# Editing a helical minibinder against a hydrogenase maturation protease

The target is a bacterial hydrogenase maturation protease, or possibly one domain of it: MEKIGVMGVGNVLLRDEGFGVKLLYILQAKYEFPDNVILIDGGTAGILLSPEIDQLDKLLIIDVVRAEGKPGDIKLYEKEDFFLDRLPLKLSPHQLGLQEVLLLNEIKGSCPKEIKLVGVIPKSIETGTNLSPELEEKIPEVERLVLEILRAWGVEPKEKEEPETLNLWWEKKPSEEA

The starting design is a minibinder of 68 residues: SEEEEERELKLRLLRRIRARLRIAYRLMLEEVEAAEREGLMPGAAETRRNIERQRDYIFREIEELMRQ

## The binding site

The binder has two helices joined by a loop. In helix 1, its L13, L14 and I17 cover a nonpolar patch formed by target L103, L104 and I107. Binder L21 lies against target G97 and E100, and binder A24, L27 and M28 meet the surface around target P93, H94 and L96. Helix 2 runs past target G46, L49 and P51 toward L104 and K108. Salt bridges join binder R20 to target E100 and binder E61 to target K108.

All structures and outcomes here are computed predictions, and none has been checked by experiment. Each round edits the running best, initially the starting design, and is compared with it.

## Helix 1 and the connecting loop

What happens when I17V and L27K are made together in helix 1? The variant is predicted to bind worse, so neither edit is kept. Binder I17 touches target L103 and L104, whereas valine, one carbon smaller, reaches only L103. At binder position 27, leucine rests on target P93, and lysine moves over to target L96. Reduced nonpolar coverage or a charge beside a greasy side chain could be responsible, but this round cannot separate the two.

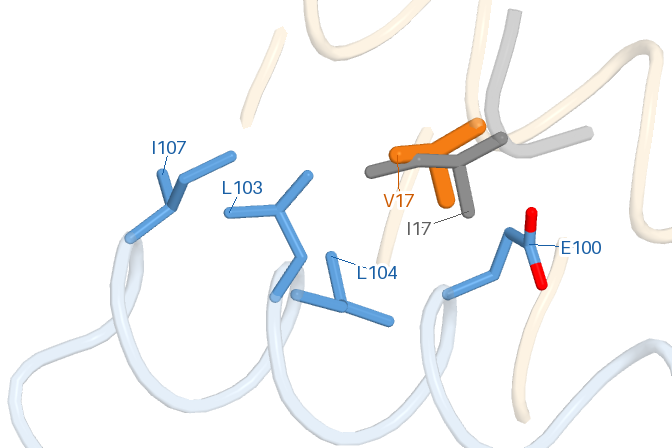
I17V is shown with the old side chain in gray, the new one in orange, and target E100, L103, L104 and I107 in blue. Only one of the repeated predictions is pictured each time, with dashes for its possible hydrogen bonds; the text counts only contacts that most of the models share.

How does L40I, in the binder's loop, fare? Predicted binding is about the same, and the running best stays. Leucine only grazes target L13, while isoleucine settles against it. Elsewhere, binder Q54 gains a hydrogen bond to the backbone of target L49, and binder E61 loses its packing against target K108. Moving the branch of this side chain rearranges contacts without an evident net benefit.

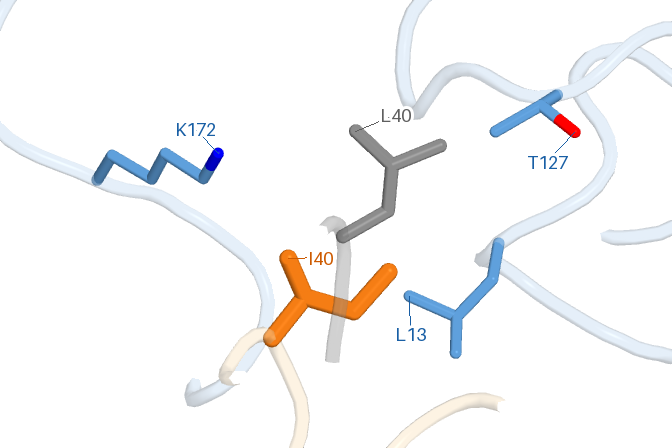
L40I is shown with target L13, T127 and K172.

What does A35G do, late in helix 1? It is expected to make little difference and is not kept. Alanine's faint contact with target L13 disappears, as does the packing of binder E61 against target K108. Glycine generally suits a helix less well than alanine, but no clear cost appears here, and the methyl group has little contact to lose.

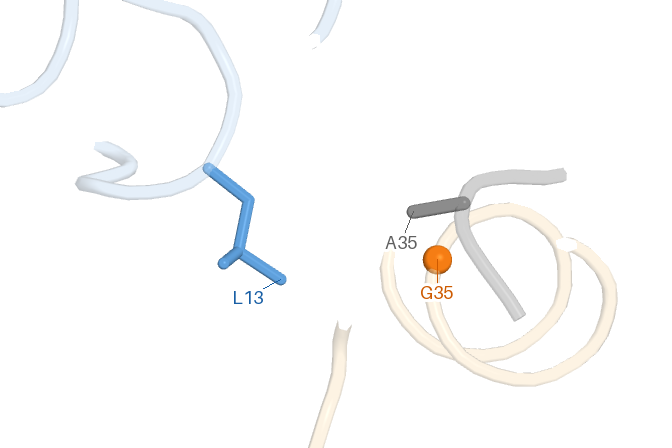
A35G is shown with target L13.

Back at binder position 17, what follows from I17M? This edit is expected to hurt, and isoleucine stays. Methionine retains the contacts with target L103 and L104 and extends to E100 and I107, so the contacts alone do not explain the result. One possibility is that compact isoleucine already fits the patch, while flexible methionine gives up more freedom when it settles there.

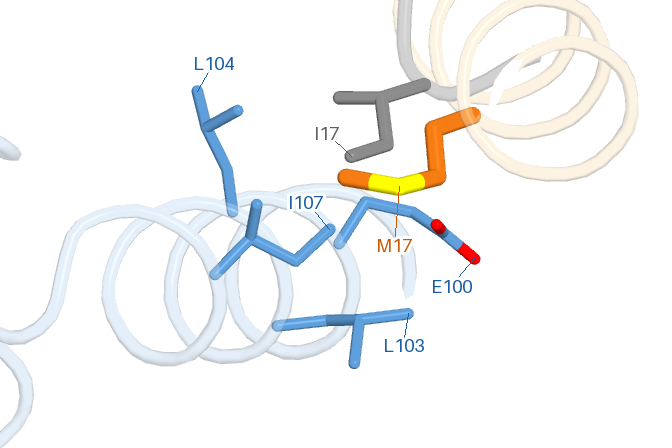
I17M is shown with target E100, L103, L104 and I107.

What if binder position 35 grows, through A35I? Modelled binding hardly moves, so alanine remains. Where alanine just brushes target L13, isoleucine lies against target L13 and L14. Binder M41, I51 and L65 also pick up target G128, T44 and L104, respectively. Binder E61 moves away from the like charge of target D54 but loses its packing on target K108. Since glycine, alanine and isoleucine fare alike, position 35 appears tolerant of size.

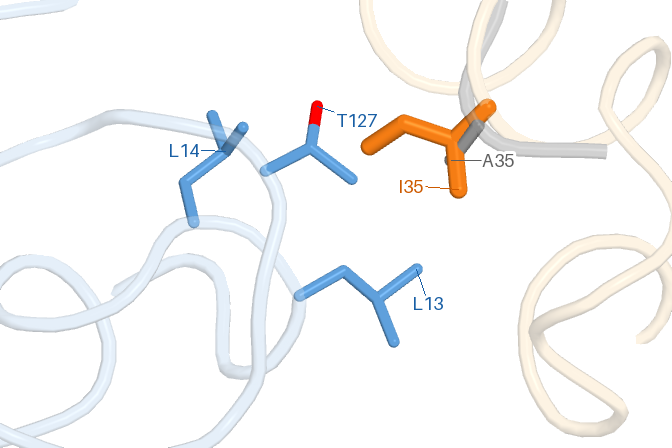
A35I is shown with target L13, L14 and T127.

## The faces of both helices

What is the effect of N50S in helix 2? The prediction is essentially unchanged, and the edit is left behind. Asparagine has no stable partner on the target in this design, and serine only skims target A45. Exchanging polar side chains probably matters little when neither is much engaged.

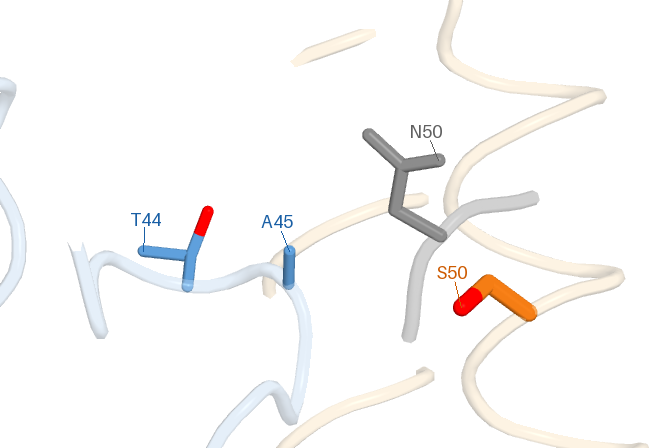
N50S is shown with target T44 and A45.

How does the design respond to L21H in helix 1? It is predicted to bind far worse, and leucine is retained. Binder L21 sits against target G97 and E100. Because glycine has no side chain, it can leave a hollow on a helix surface for a nonpolar neighbor to fill, and histidine's flat, polar ring plausibly fits that space poorly. The variant cannot be placed on the target with confidence, so its contacts are unknown.

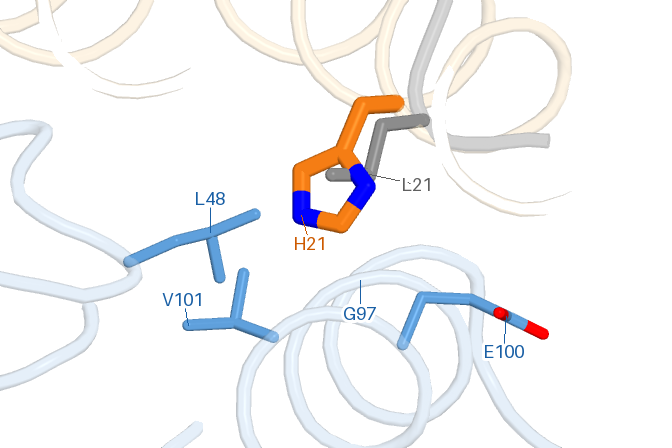
L21H is shown with target L48, G97, E100 and V101.

And what of a histidine in helix 2, with E61H? The edit is expected to hurt greatly and is dropped. Binder E61 forms a salt bridge with target K108, although it also lies near the negative charge of target D54. Histidine still touches K108 but, being mostly neutral, loses both charge interactions. Binder L65 also leaves target K108, while binder E31 gains contact with target P93. The attraction to K108 seems to be worth more than relief from D54.

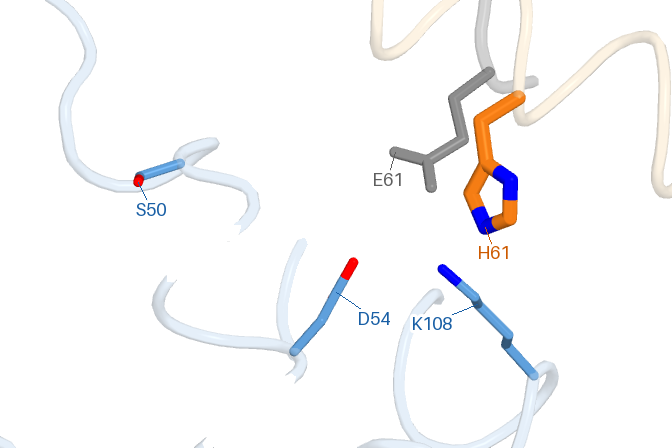
E61H is shown with target S50, D54 and K108.

What comes of shortening a side chain in each helix, with E33D and Q54S? Predicted binding stays about level, and neither edit is carried forward. Binder position 33 has no lasting target contact with either acid. At binder position 54, serine touches target L48 in place of glutamine's G46 and L49. Binder M28 and Y57 lose target H94 and P51, respectively, while binder I17 gains target E100 and binder E61 draws away from target D54. These gains and losses may roughly cancel.

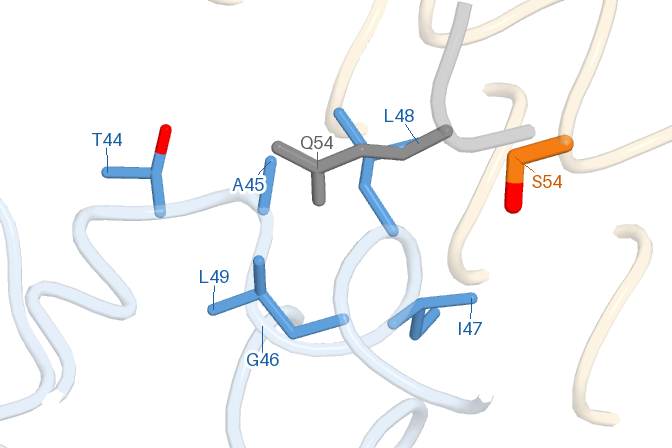
Q54S is shown with the target stretch from T44 to L49.

How do R20L in helix 1 and L40E in the loop perform together? The pair is predicted to bind worse and is set aside. Leucine at binder position 20 still touches target E100 but cannot make arginine's salt bridge. Glutamate at binder position 40 makes only glancing contact with target L13, as leucine does, and with target T127. Binder I17 gains target E100. The missing salt bridge is a likely cause, though a cost from the new loop charge cannot be excluded.

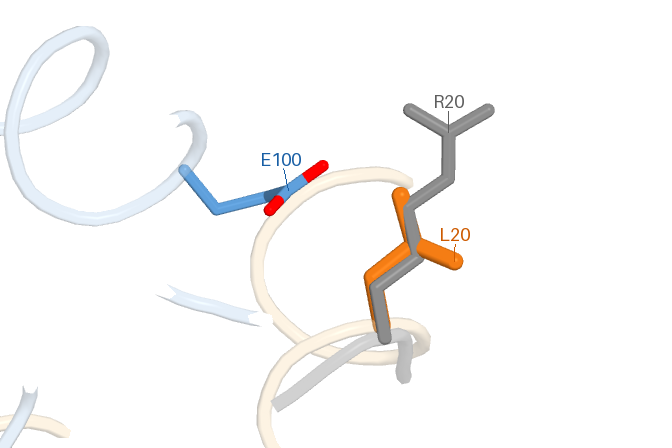
R20L is shown with target E100.

What if each helix receives a leucine, through E31L and I62L? Predicted binding is much worse, so the running best stands. Binder E31 lightly touches target N11, P93 and H94, while leucine rests on P93 alone. Binder position 62 meets target L104 either way. Binder I17 and L65 gain target E100 and L104, but binder M28 and E61 lose their packing on target H94 and K108. These shifts do not readily explain so large a drop, which could reflect lost polarity at position 31, altered shape at position 62, or both.

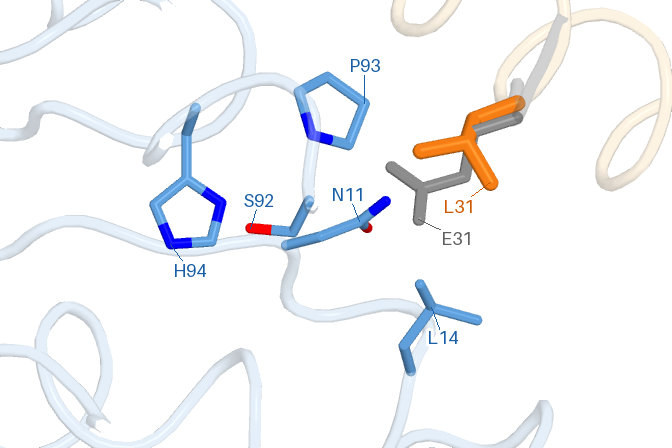
E31L is shown with target N11, L14, S92, P93 and H94.

What happens when I62L is paired with L21Y instead? This combination is also expected to hurt severely and is discarded. No reliable bound arrangement emerges, so the fate of the original contacts, binder L21 with target G97 and E100 and binder I62 with target L104, is unknown. Together with L21H, the result suggests that rings fit poorly over target G97. However, I62L appears in the preceding round too and may share the blame.

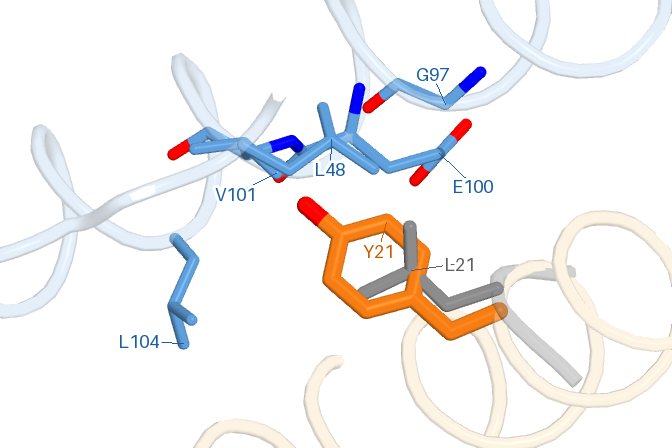
L21Y, with the variant laid onto the earlier design's pose, is shown with target L48, G97, E100, V101 and L104.

## Around target L49 and P93

What does Q54N do on its own in helix 2? It leaves predicted binding much as it is and is not adopted. Asparagine keeps glutamine's amide but is one carbon shorter, and it gives up target G46 and L49 without finding a steady replacement. Binder Y57 loses target P51, while binder E61 is no longer close to target D54. As the serine variant also suggests, glutamine's contacts here seem dispensable.

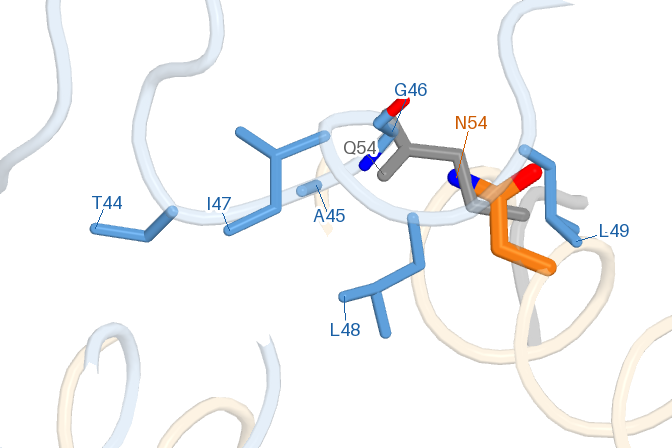
Q54N is shown with target T44, A45, G46, I47, L48 and L49.

How does P42I in the loop fare alongside Q54E? The variant is predicted to bind better, and both edits enter the running best. Binder P42 scarcely reaches target W169, whereas isoleucine lies against target K172, whose long side chain offers some nonpolar surface. Binder E54 keeps target L49 and exchanges G46 for A45 and L48.

Elsewhere, binder M28 gains target T44, binder E31 settles on target P93 while nearing the like charge of target E17, and binder E61 loses packing on target K108. Replacing proline may let the loop adjust, or glutamate may seat helix 2 differently. Neither edit is tried alone, so the credit belongs to the pair.

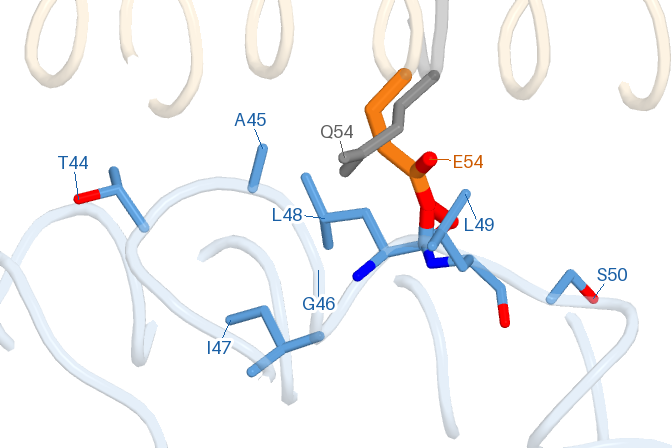
Q54E is shown with the target stretch from T44 to S50.

On this background, what follows from L27G in helix 1? The edit is expected to help, and it joins the running best. Leucine lies against target P93, which glycine only grazes. Binder I23 now meets target L96, and binder E61 gains a hydrogen bond to target S50 and regains its packing on K108, although binder M28 loses target T44. Removing bulk may let the helices settle more favorably, improving contacts well away from the edit.

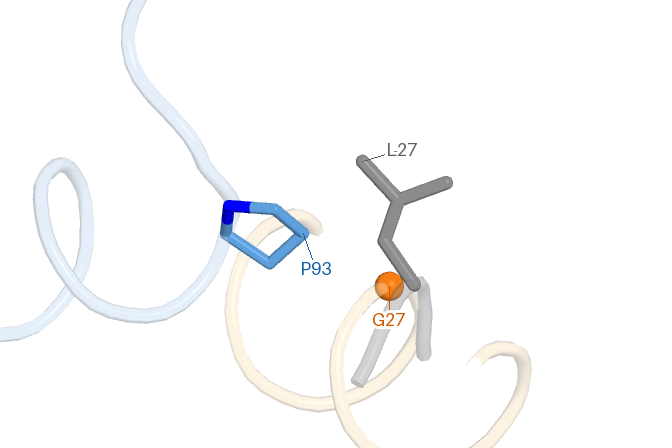
L27G is shown with target P93.

What is the result of A24S in helix 1 with E54I in helix 2? The design is predicted to bind worse, and both edits are dropped. Serine keeps alanine's contact with target L96 and adds hydrogen bonds to the backbone of target P93 and G97. Isoleucine touches target A45 and L48, where glutamate in the running best touches L48 and L49. Binder R16 gains a salt bridge to target E100, but binder E61 loses its hydrogen bond to target S50. The new polar contacts may not repay the cost of shedding water, though the responsible edit is uncertain.

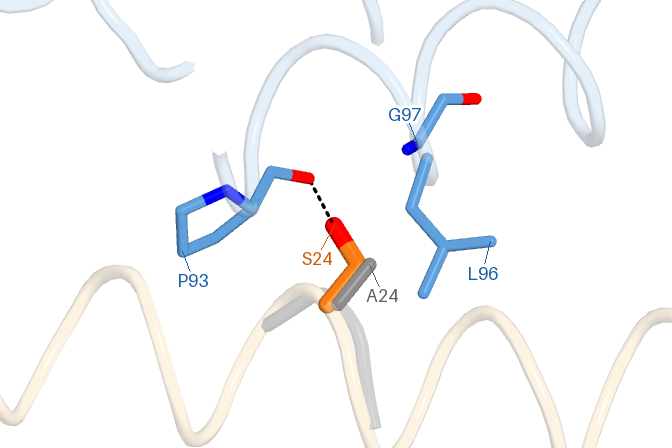
A24S is shown with target P93, L96 and G97.

## The charged positions

How do L14W in binder helix 1 and E61D in helix 2 turn out? They are expected to hurt badly, and neither is kept. The binder adopts a different pose. Its L14 lightly touches target L104 and I107, while tryptophan rests on L104. Aspartate has no steady target contact, losing glutamate's bonds to target S50 and K108. The shorter acid may fail to reach, or the bulky ring may displace the binder.

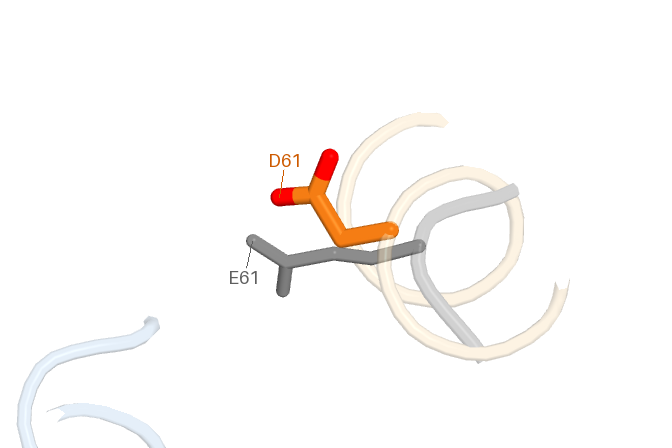
E61D is shown with the old binder laid onto the new pose and no target residue near enough to be drawn.

What do R20K and E31K do together in helix 1? This variant is predicted to bind far worse, leaving the running best unchanged. Binder K20 preserves the packing and salt bridge with target E100. Binder K31 still touches target L14 and P93 and removes the like-charge pairing with target E17, but it loses glutamate's hydrogen bond to target N11.

Binder I17, M28 and E54 gain contacts, while binder I23 and Y57 lose target L96 and P51, and binder E61 loses its bond to target S50. Both replacements of E31 accompany large setbacks, which suggests that glutamate matters there, although each comes with another edit.

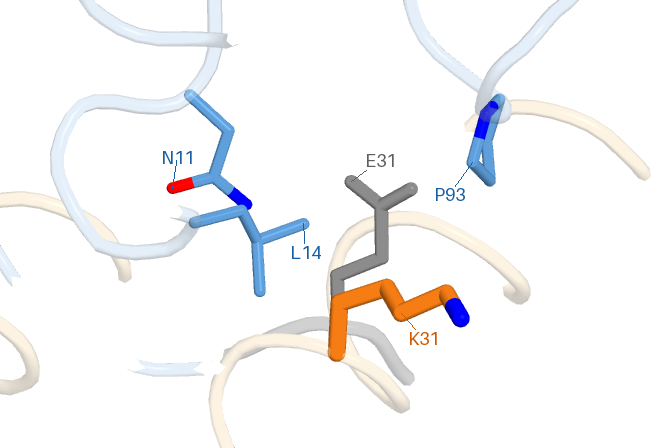
E31K is shown with target N11, L14 and P93.

## The whole interface

The overall best design carries L27G, P42I and Q54E. It is predicted to bind far better than the start, and its interface is modelled with confidence.

Its sequence is: SEEEEERELKLRLLRRIRARLRIAYRGMLEEVEAAEREGLMIGAAETRRNIERERDYIFREIEELMRQ

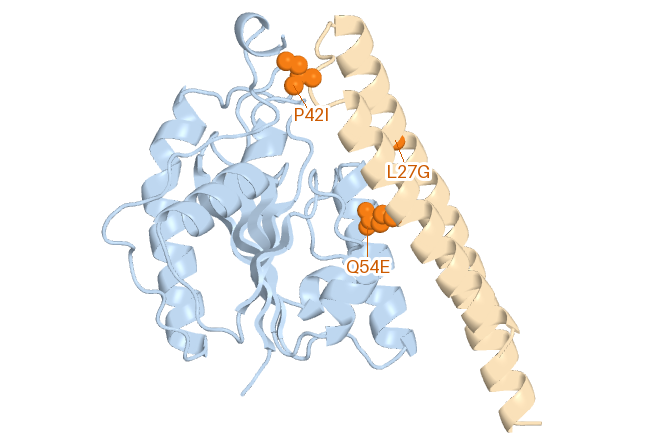
The final complex is shown with the target in pale blue, the binder in pale orange and the side chains that differ from the start as orange spheres.

The predictions favor an aliphatic face on helix 1, with binder I17 against target L103 and binder L21 over target G97 and E100. Methionine at position 17 and histidine at position 21 are each disfavored, and tyrosine at 21 probably is too. At binder position 27, beside target P93, glycine is preferred to leucine.

Around that face, the predictions favor specific polar partners. The clearest is binder E61, which reaches target S50 and K108, and replacing it with a neutral or shorter side chain looks risky. Paired edits give more tentative support to a positive charge at binder position 20 for target E100, glutamate at 31 for target N11, and isoleucine at 62 for target L104. Binder I42 and E54 are favored as a combination, while positions 35 and 50 tolerate the replacements tried. Adding contacts for their own sake is best avoided, since predicted binding to this target seems to depend more on close fit and on preserving the salt bridges.